User: A phenylalanine on a helix sits in the middle of the site where my nanobody meets its target, a PIN domain-containing protein from Bacteroidota.

Target: MQKVILDTNVIVSALISKGPPWEILFDIVLEHKVKICISDLVLEEYVEVLSRDKFAKFKDFKANSDFIIAIIADLAIVKQPDVEINILQDKNDNKFLELAETVDADFIITGNTKHFYIDSFRETKIVTPSEYLENYRP

Starting nanobody: QWQLVESGGGLVQAGGSLRLSCTASGFTVSSTVMGWYRQTAGNEREWVAFIKKDDRTIYADSVKGRFTISRDNAKNTVYLQMNSLKPEDTAVYYCAAQRYDDRSLSWGQGTPVTVSS

Here is the predicted structure of the unmutated complex.
Amino acid sequence: MQKVILDTNVIVSALISKGPPWEILFDIVLEHKVKICISDLVLEEYVEVLSRDKFAKFKDFKANSDFIIAIIADLAIVKQPDVEINILQDKNDNKFLELAETVDADFIITGNTKHFYIDSFRETKIVTPSEYLENYRP
Amino acid sequence: QWQLVESGGGLVQAGGSLRLSCTASGFTVSSTVMGWYRQTAGNEREWVAFIKKDDRTIYADSVKGRFTISRDNAKNTVYLQMNSLKPEDTAVYYCAAQRYDDRSLSWGQGTPVTVSS
């Protein structure tokens, strides 16, 4: 079974509109077709970003984000990296590489490939939601 | 179409118990992720508990060990058994159901719970 890591923007996009991030979250991850992986730091970022005031304009966003965070925390593989990786310019994004190394992730799924300007990290592929759905469906 | 009707709220002393009920119509609770939220004045709704399609349950840390979510498929009803109630549990309690088509939440009208010290 694939091990996947979701960049926070994928969860945000899934909660705003129906599209590739929505399909990955609701039809693949929450349907147990893959193993989502998190660390405490990644989960903390999910909580922090999803709580920002700019999302309050979307109907029920707080309630939906609380639901998604609770479900992810329940079903995820949870590991705490003990390695430090400083490859990416935005240091907040290196936590996803640290997690990928720790869990031997197959994919990091992100809409922001400019921040993840590498196509892979060791055996982990870094892909957009559309690339994932086109080429790597479980 | 989808309707959720909560009942069972009321006034109770600290340390007491209440059982909330949520009866669904227009869909089957057994095939739906169901949950409970609560809301205090001036605040957003806070999740309390969910029951998933496979009957596994998850709880907020603040209620774990005191509250139990369950369902009765024959009555198309979800329950929240609330034990060892505290004044901090005072809120309006809302039943929620995840809609199949767009995964948004549908809500009931709410049932008020007051826990006196």
């Amino acid at each position: 079974m694939q091990k996947v890591i979701l960049d926070t923007n994928v969860i945000v996009s899934a909660l705003i509109s129906k599209g590739p991030p929505w399909e990955i979250l609701f039809d693949i991850v929450l349907e147990h077709k893959v193993k989502i992986c998190i660390s405490d730091l990644v989960l903390e970022e999910y909580v922090e970003v999803l709580s920002r005031d700019k999302f309050a304009k979307f109907k029920d966003f707080k309630a939906n984000s609380d639901f998604i965070i609770a479900i992810i925390a329940d079903l995820a593989i949870v590991k705490q990296p003990d390695v430090e990786i400083n490859i990416l310019q935005d240091k907040n994004d290196n936590k996803f590489l640290e997690l990928a190394e720790t869990v031997d992730a197959d994919f990091i799924i992100t809409g922001n490939t400019k921040h993840f300007y590498i196509d892979s990290f060791r055996e982990t592929k870094i892909v957009t939601p559309s690339e994932y759905l086109e080429n790597y469906r479980p | 179409q989808w309707q959720l009707v909560e009942s069972g709220g009321g006034l109770v002393q600290a340390g007491g118990s209440l059982r909330l009920s949520c009866t669904a119509s227009g869909f089957t609770v057994s095939s739906t992720v169901m949950g409970w939220y609560r809301q205090t004045a001036g605040n957003e709704r806070e999740w309390v508990a969910f029951i998933k399609k496979d009957d596994r349950t998850i709880y907020a840390d603040s209620v774990k060990g005191r509250f139990t979510i369950s369902r009765d498929n024959a009555k198309n009803t979800v329950y929240l058994q609330m034990n060892s109630l505290k004044p901090e549990d005072t809120a309006v309690y809302y039943c929620a159901a995840q809609r199949y088509d767009d995964r948004s939440l549908s809500w009931g009208q709410g049932t008020p719970v007051t826990v006196s010290s």

What surrounds that phenylalanine?

Advisor: Every structure and outcome here is a computational prediction, untested by experiment. Numbering runs sequentially along each chain, without an antibody scheme.

The target's Phe67 lies against binder Val33, Phe50 and Gln98. On one side, CDR2 meets target Ile71 and Asp74. On the other, CDR3 reaches target Trp22, Phe26, Asp27 and Glu31. Each mutant is compared with the parent sequence, meaning the best design so far.

User: What do V33I, K53L and D101L do together?

Advisor: Binder Val33 touches target Phe67, Lys53 forms a salt bridge with target Glu31, and Asp101 grazes target Lys18 and Trp22. Computed binding goes down sharply. The mutant cannot be placed reliably, so its contacts are unknown. Losing a charge pair or crowding Phe67 could contribute.

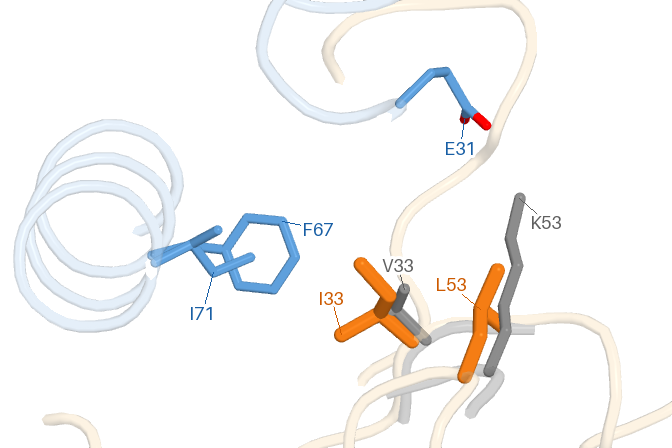
V33I and K53L near target Glu31, Phe67 and Ile71, with old side chains gray, new ones orange and target residues blue. These views use one predicted model apiece and draw its polar contacts as dashes; only those that persist from model to model count as bonds in the text.

User: And R56S, Y100R and D101Y?

Advisor: Binder Arg56 brushes target His32 and Asp74, Tyr100 has no lasting contact, and Asp101 grazes target Lys18 and Trp22. The set is predicted to be helpful, and this mutant becomes the parent sequence. Ser56 and Arg100 have no steady partners, and Tyr101 stays marginal. The backbone of binder Leu105 gains a hydrogen bond to target Asn64, but the contacts single out none of the mutations.

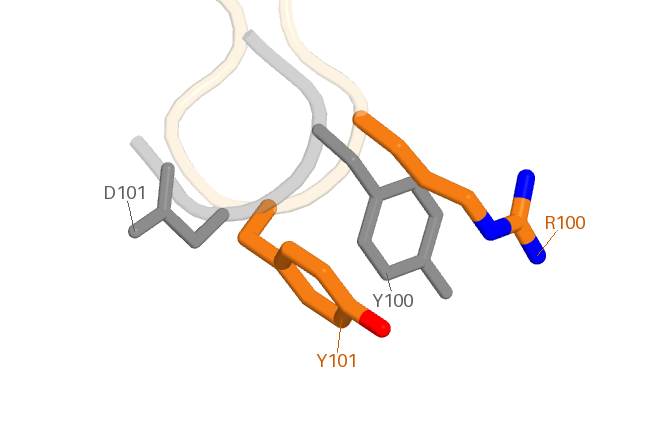
D101Y and Y100R, with no target residue near enough to draw.

User: What about Y101D?

Advisor: Binder Tyr101 only skims target Lys18 and Trp22. With aspartate restored, computed binding goes up, and the mutation is kept. The contacts remain faint and don't explain this, though an acid may suit the nearby lysine. The previous gain therefore probably comes from R56S, Y100R or both.

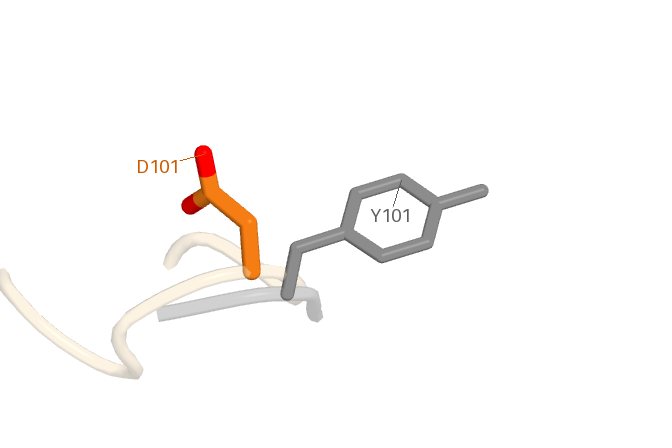
Y101D, with no target residue within drawing range.

User: How do K52L, Q98R and R103P fare?

Advisor: Binder Lys52 rests on target Ile71 and pairs with Asp74, while Gln98 touches target Phe67. Binder Arg103 lies against target Trp22 and Phe26, hydrogen-bonds to the Phe26 backbone, and forms salt bridges with Asp27 and Glu31. The combination is predicted to be very harmful. Leu52 retains target Ile71, and Arg98 adds target Phe26 and Asn64, but Pro103 makes only glancing contacts. The lost salt bridges probably outweigh the additions.

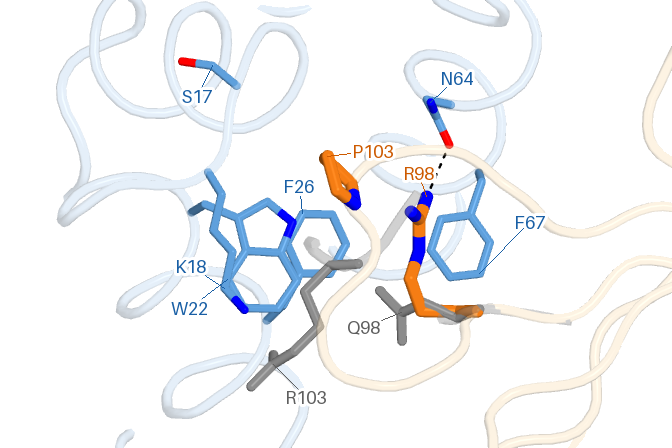
R103P and Q98R near target Ser17, Lys18, Trp22, Phe26, Asn64 and Phe67, with the old binder overlaid on the new pose.

User: What happens with S56H?

Advisor: Binder Ser56, in CDR2, has no steady target partner. Computed binding rises, so His56 joins the parent sequence. It hydrogen-bonds to target Asp74, probably because the longer side chain spans a gap that serine cannot.

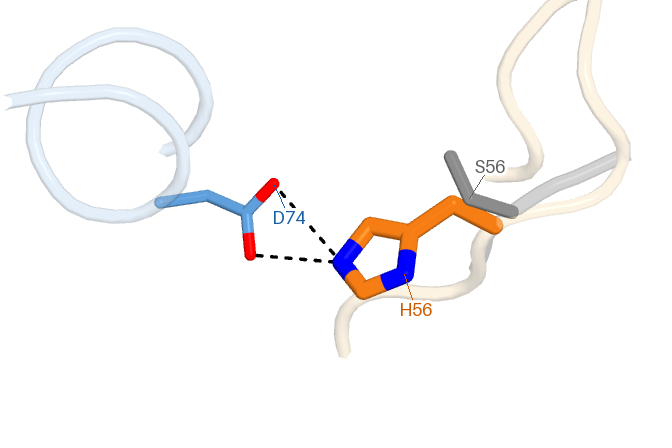
S56H beside target Asp74.

User: And R103P alone?

Advisor: Binder Arg103 engages the target's Trp22 and Phe26 rings and its acids Asp27 and Glu31. Replacing it is predicted to be harmful. Pro103 sits against target Ser17 and Trp22, and its backbone bonds to Asn64, but the salt bridges disappear. Proline lacks arginine's reach and charge, which likely explains the loss.

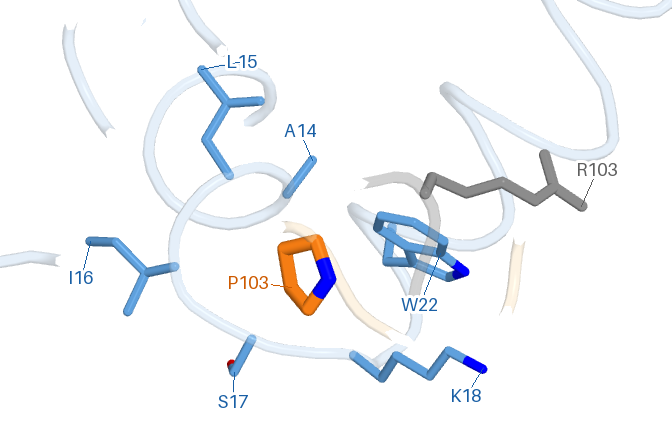
R103P near target Ala14, Leu15, Ile16, Ser17, Lys18 and Trp22, with the old binder overlaid on the new pose.

User: What about R103E with L105F?

Advisor: Binder Arg103 holds that aromatic and acidic patch, while Leu105 touches target Asn64 and Phe67. Computed binding falls steeply. Glu103 hydrogen-bonds to target Trp22, and Phe105 shifts from target Phe67 toward Asp60 and Ala63. Binder Lys52 also loses its salt bridge. The target's acids plausibly repel glutamate, though the bulkier Phe105 may share the blame.

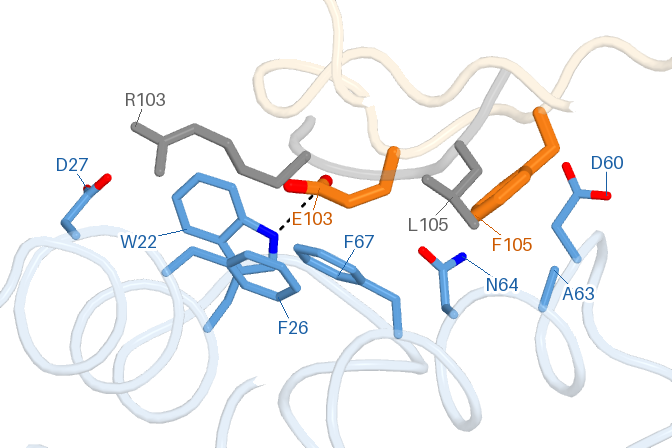
R103E and L105F with target Trp22, Phe26, Asp27, Asp60, Ala63, Asn64 and Phe67.

User: How about K52L with Q98F?

Advisor: Binder Lys52 meets target Ile71 and Asp74, and Gln98 meets target Phe67. This pair is predicted to be harmful. Leu52 keeps the Ile71 contact without the salt bridge, and Phe98 touches target Phe26 and Phe67. Binder Arg103 loses its bond to the Phe26 backbone. Extra aromatic contact apparently fails to repay the polar losses, although neither mutation is isolated.

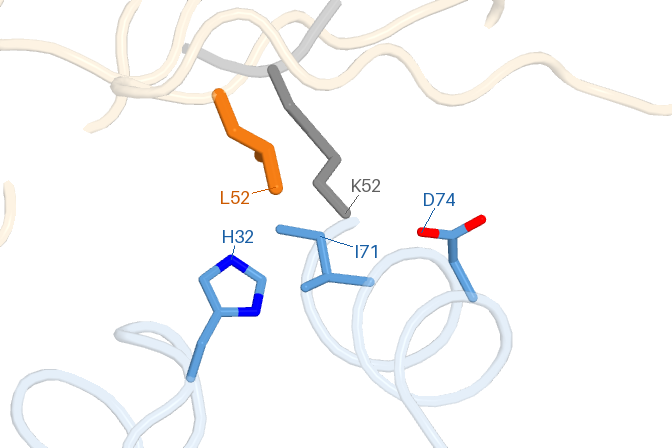
K52L near target His32, Ile71 and Asp74.

User: What does V33P do?

Advisor: Binder Val33, in CDR1, leans on target Phe67. Computed binding goes down by a wide margin. Pro33 hardly reaches the ring, and binder Lys52 loses contact with target Ile71. Proline may distort the local backbone as well as giving up valine's fit.

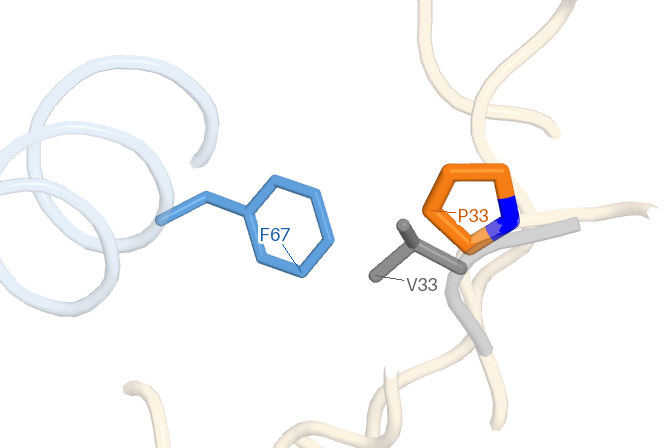
V33P beside target Phe67.

User: And I58V, R103P and S104T?

Advisor: Binder Ile58 covers target Ile71 and Asp74, Arg103 occupies the patch around target Phe26, and Ser104 brushes target Asn64. Together the mutations are predicted to be very harmful. No dependable pose emerges to explain why. R103P is unfavorable alone, so it probably contributes.

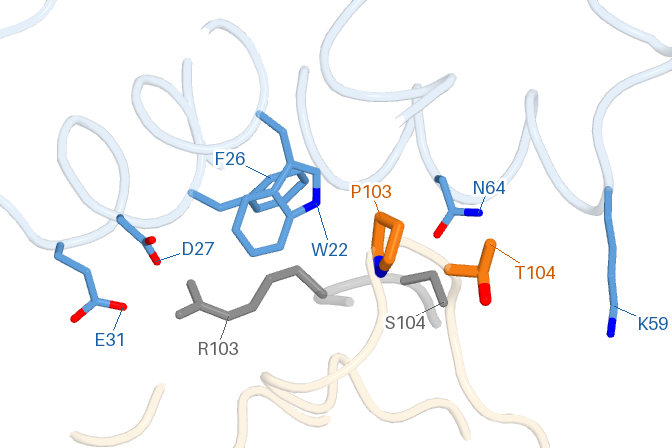
R103P and S104T near target Trp22, Phe26, Asp27, Glu31, Lys59 and Asn64, with the mutant overlaid on the earlier design's pose.

User: What about D102S with R103F?

Advisor: The backbone of binder Asp102 hydrogen-bonds to target Trp22, beside the rings and acids that Arg103 contacts. There is a large drop in computed binding. Ser102 has no stable partner, and Phe103 settles against target Ile16, Ser17, Lys18 and Trp22. Binder Arg100 picks up target Asp27, but that and the new ring seem unable to replace Arg103's interactions.

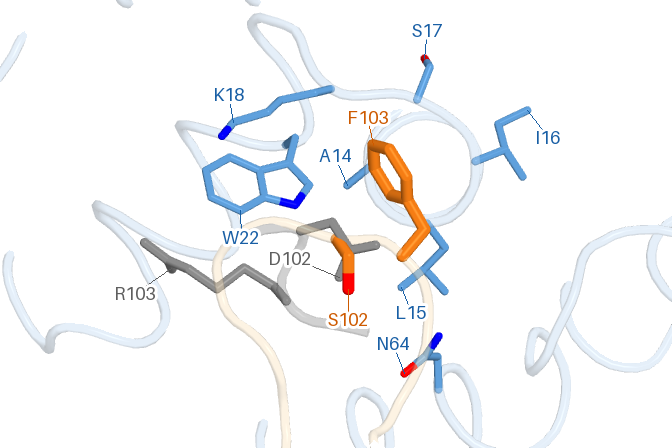
R103F and D102S near target Ala14 through Lys18, Trp22 and Asn64, with the old binder overlaid on the new pose.

User: How do F50S and Q98D fare?

Advisor: Binder Phe50 and Gln98 both touch target Phe67, and Phe50 also meets target Ala70. Computed binding drops heavily, and the mutant's placement is uncertain. A small polar residue and an acid would plausibly make poor surroundings for the target's nonpolar ring.

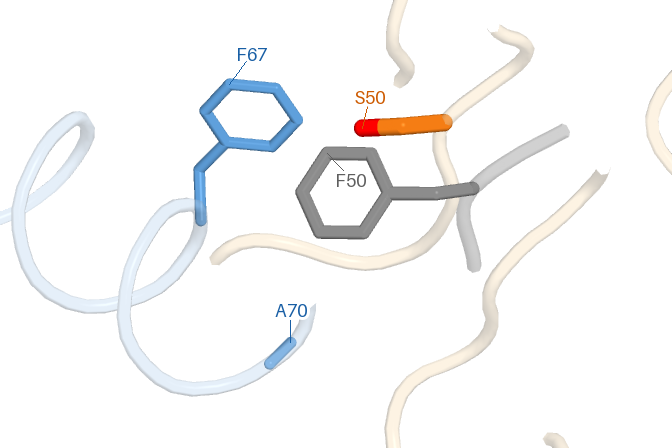
F50S with target Phe67 and Ala70.

User: And R103V with S104R?

Advisor: Binder Arg103 spans target Trp22, Phe26, Asp27 and Glu31, while Ser104 skims target Asn64. These mutations are predicted to be strongly harmful. Val103 lies along target Leu15 through Lys18 and Trp22, without salt bridges, and Arg104 comes close to target Lys59. Lost attraction and new repulsion may both matter.

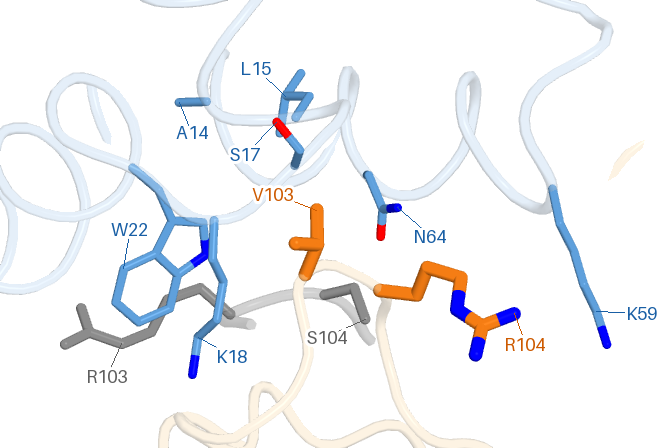
R103V and S104R near target Ala14, Leu15, Ser17, Lys18, Trp22, Lys59 and Asn64, with the old binder overlaid on the new pose.

User: What does I58V do alone?

Advisor: Binder Ile58, in CDR2, rests against target Ile71 and Asp74. Computed binding goes far down. Val58 still touches Asp74 but no longer reaches Ile71, which also loses contact with binder Lys52. Although valine is only one carbon smaller, the gap seems to loosen the neighboring interface.

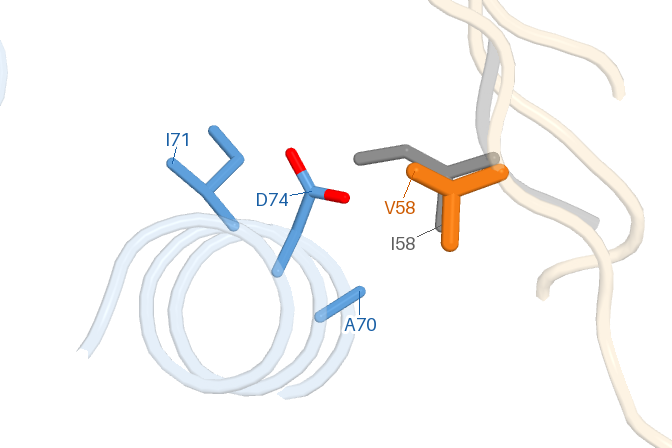
I58V near target Ala70, Ile71 and Asp74.

User: What about H56R with S104L?

Advisor: Binder His56 hydrogen-bonds to target Asp74, and Ser104 lightly contacts target Asn64. The pair is predicted to be helpful, and both enter the parent sequence. Arg56 forms a salt bridge with Asp74, while Leu104 nestles against target Phe26 and Asn64. The charge pair, the added nonpolar contact or both could account for the gain.

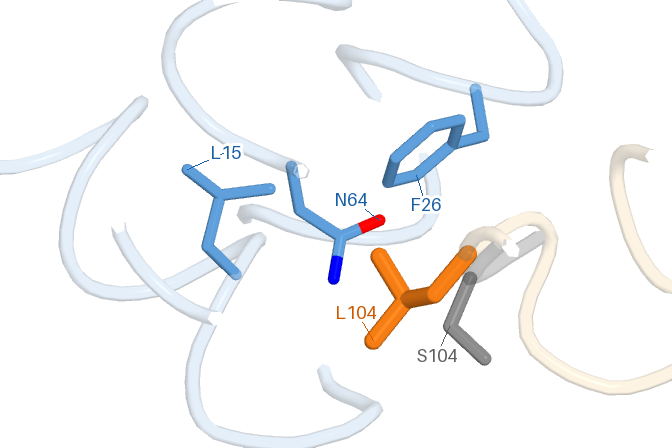
S104L with target Leu15, Phe26 and Asn64.

User: And Q98Y, R103P and L105P?

Advisor: Binder Gln98 and Leu105 touch target Phe67, Leu105's backbone bonds to target Asn64, and Arg103 holds the aromatic and acidic patch. Computed binding declines greatly, with no trustworthy pose to inspect. The prolines remove a charge and backbone hydrogen-bond donors and may reshape CDR3, but Tyr98's share is unknown.

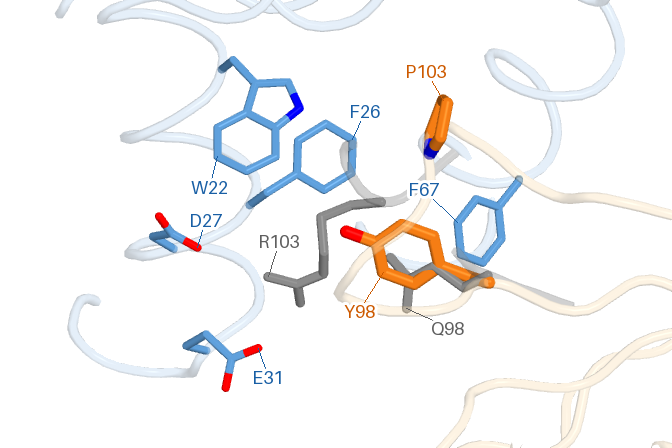
R103P and Q98Y near target Trp22, Phe26, Asp27, Glu31 and Phe67, with the mutant overlaid on the earlier design's pose.

User: Which design comes out best overall?

Advisor: It is the mutant made with H56R and S104L: QWQLVESGGGLVQAGGSLRLSCTASGFTVSSTVMGWYRQTAGNEREWVAFIKKDDRTIYADSVKGRFTISRDNAKNTVYLQMNSLKPEDTAVYYCAAQRRDDRLLSWGQGTPVTVSS

Its computed binding is far above that of the start, and its interface is predicted with confidence. Positions 56 and 101 are back to their original residues, so the net mutations are Y100R and S104L. Neither is tried alone, and Arg100 has no steady target contact to explain a benefit.

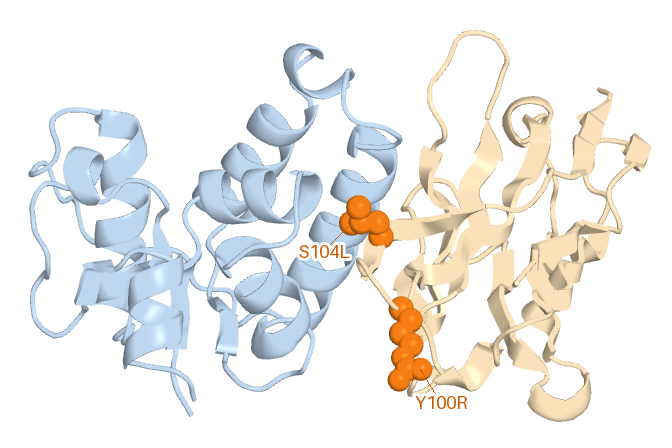
The whole final complex, with the target pale blue, the binder pale orange and side chains that differ from the start as orange spheres.

User: So what does this target want from a binder?

Advisor: The predictions favor close nonpolar contact along the target's helices, with positive side chains reaching its acids. Target Phe67 is enclosed by binder Val33, Phe50, Gln98 and Leu105. Target Ile71 and Asp74 suit binder Ile58, Lys52 and a long hydrogen-bond donor at 56, such as histidine or arginine.

In CDR3, the predictions favor arginine at 103, which serves the target's rings and acids at once, with leucine beside it at 104 and aspartate over tyrosine at 101. Binder Lys53 also pairs with target Glu31. Framework Tyr37, Glu44, Trp47 and Trp107 contact the target between Asp60 and Ala70, though no mutation probes them.

The predictions argue against shortening binder Ile58 or placing proline at 33 or 103. Less directly, since the evidence comes from combined mutations, they also disfavor other replacements for Arg103, removing the charge at 52 or 53, losing the ring at 50, and putting a positive charge at 104 near target Lys59.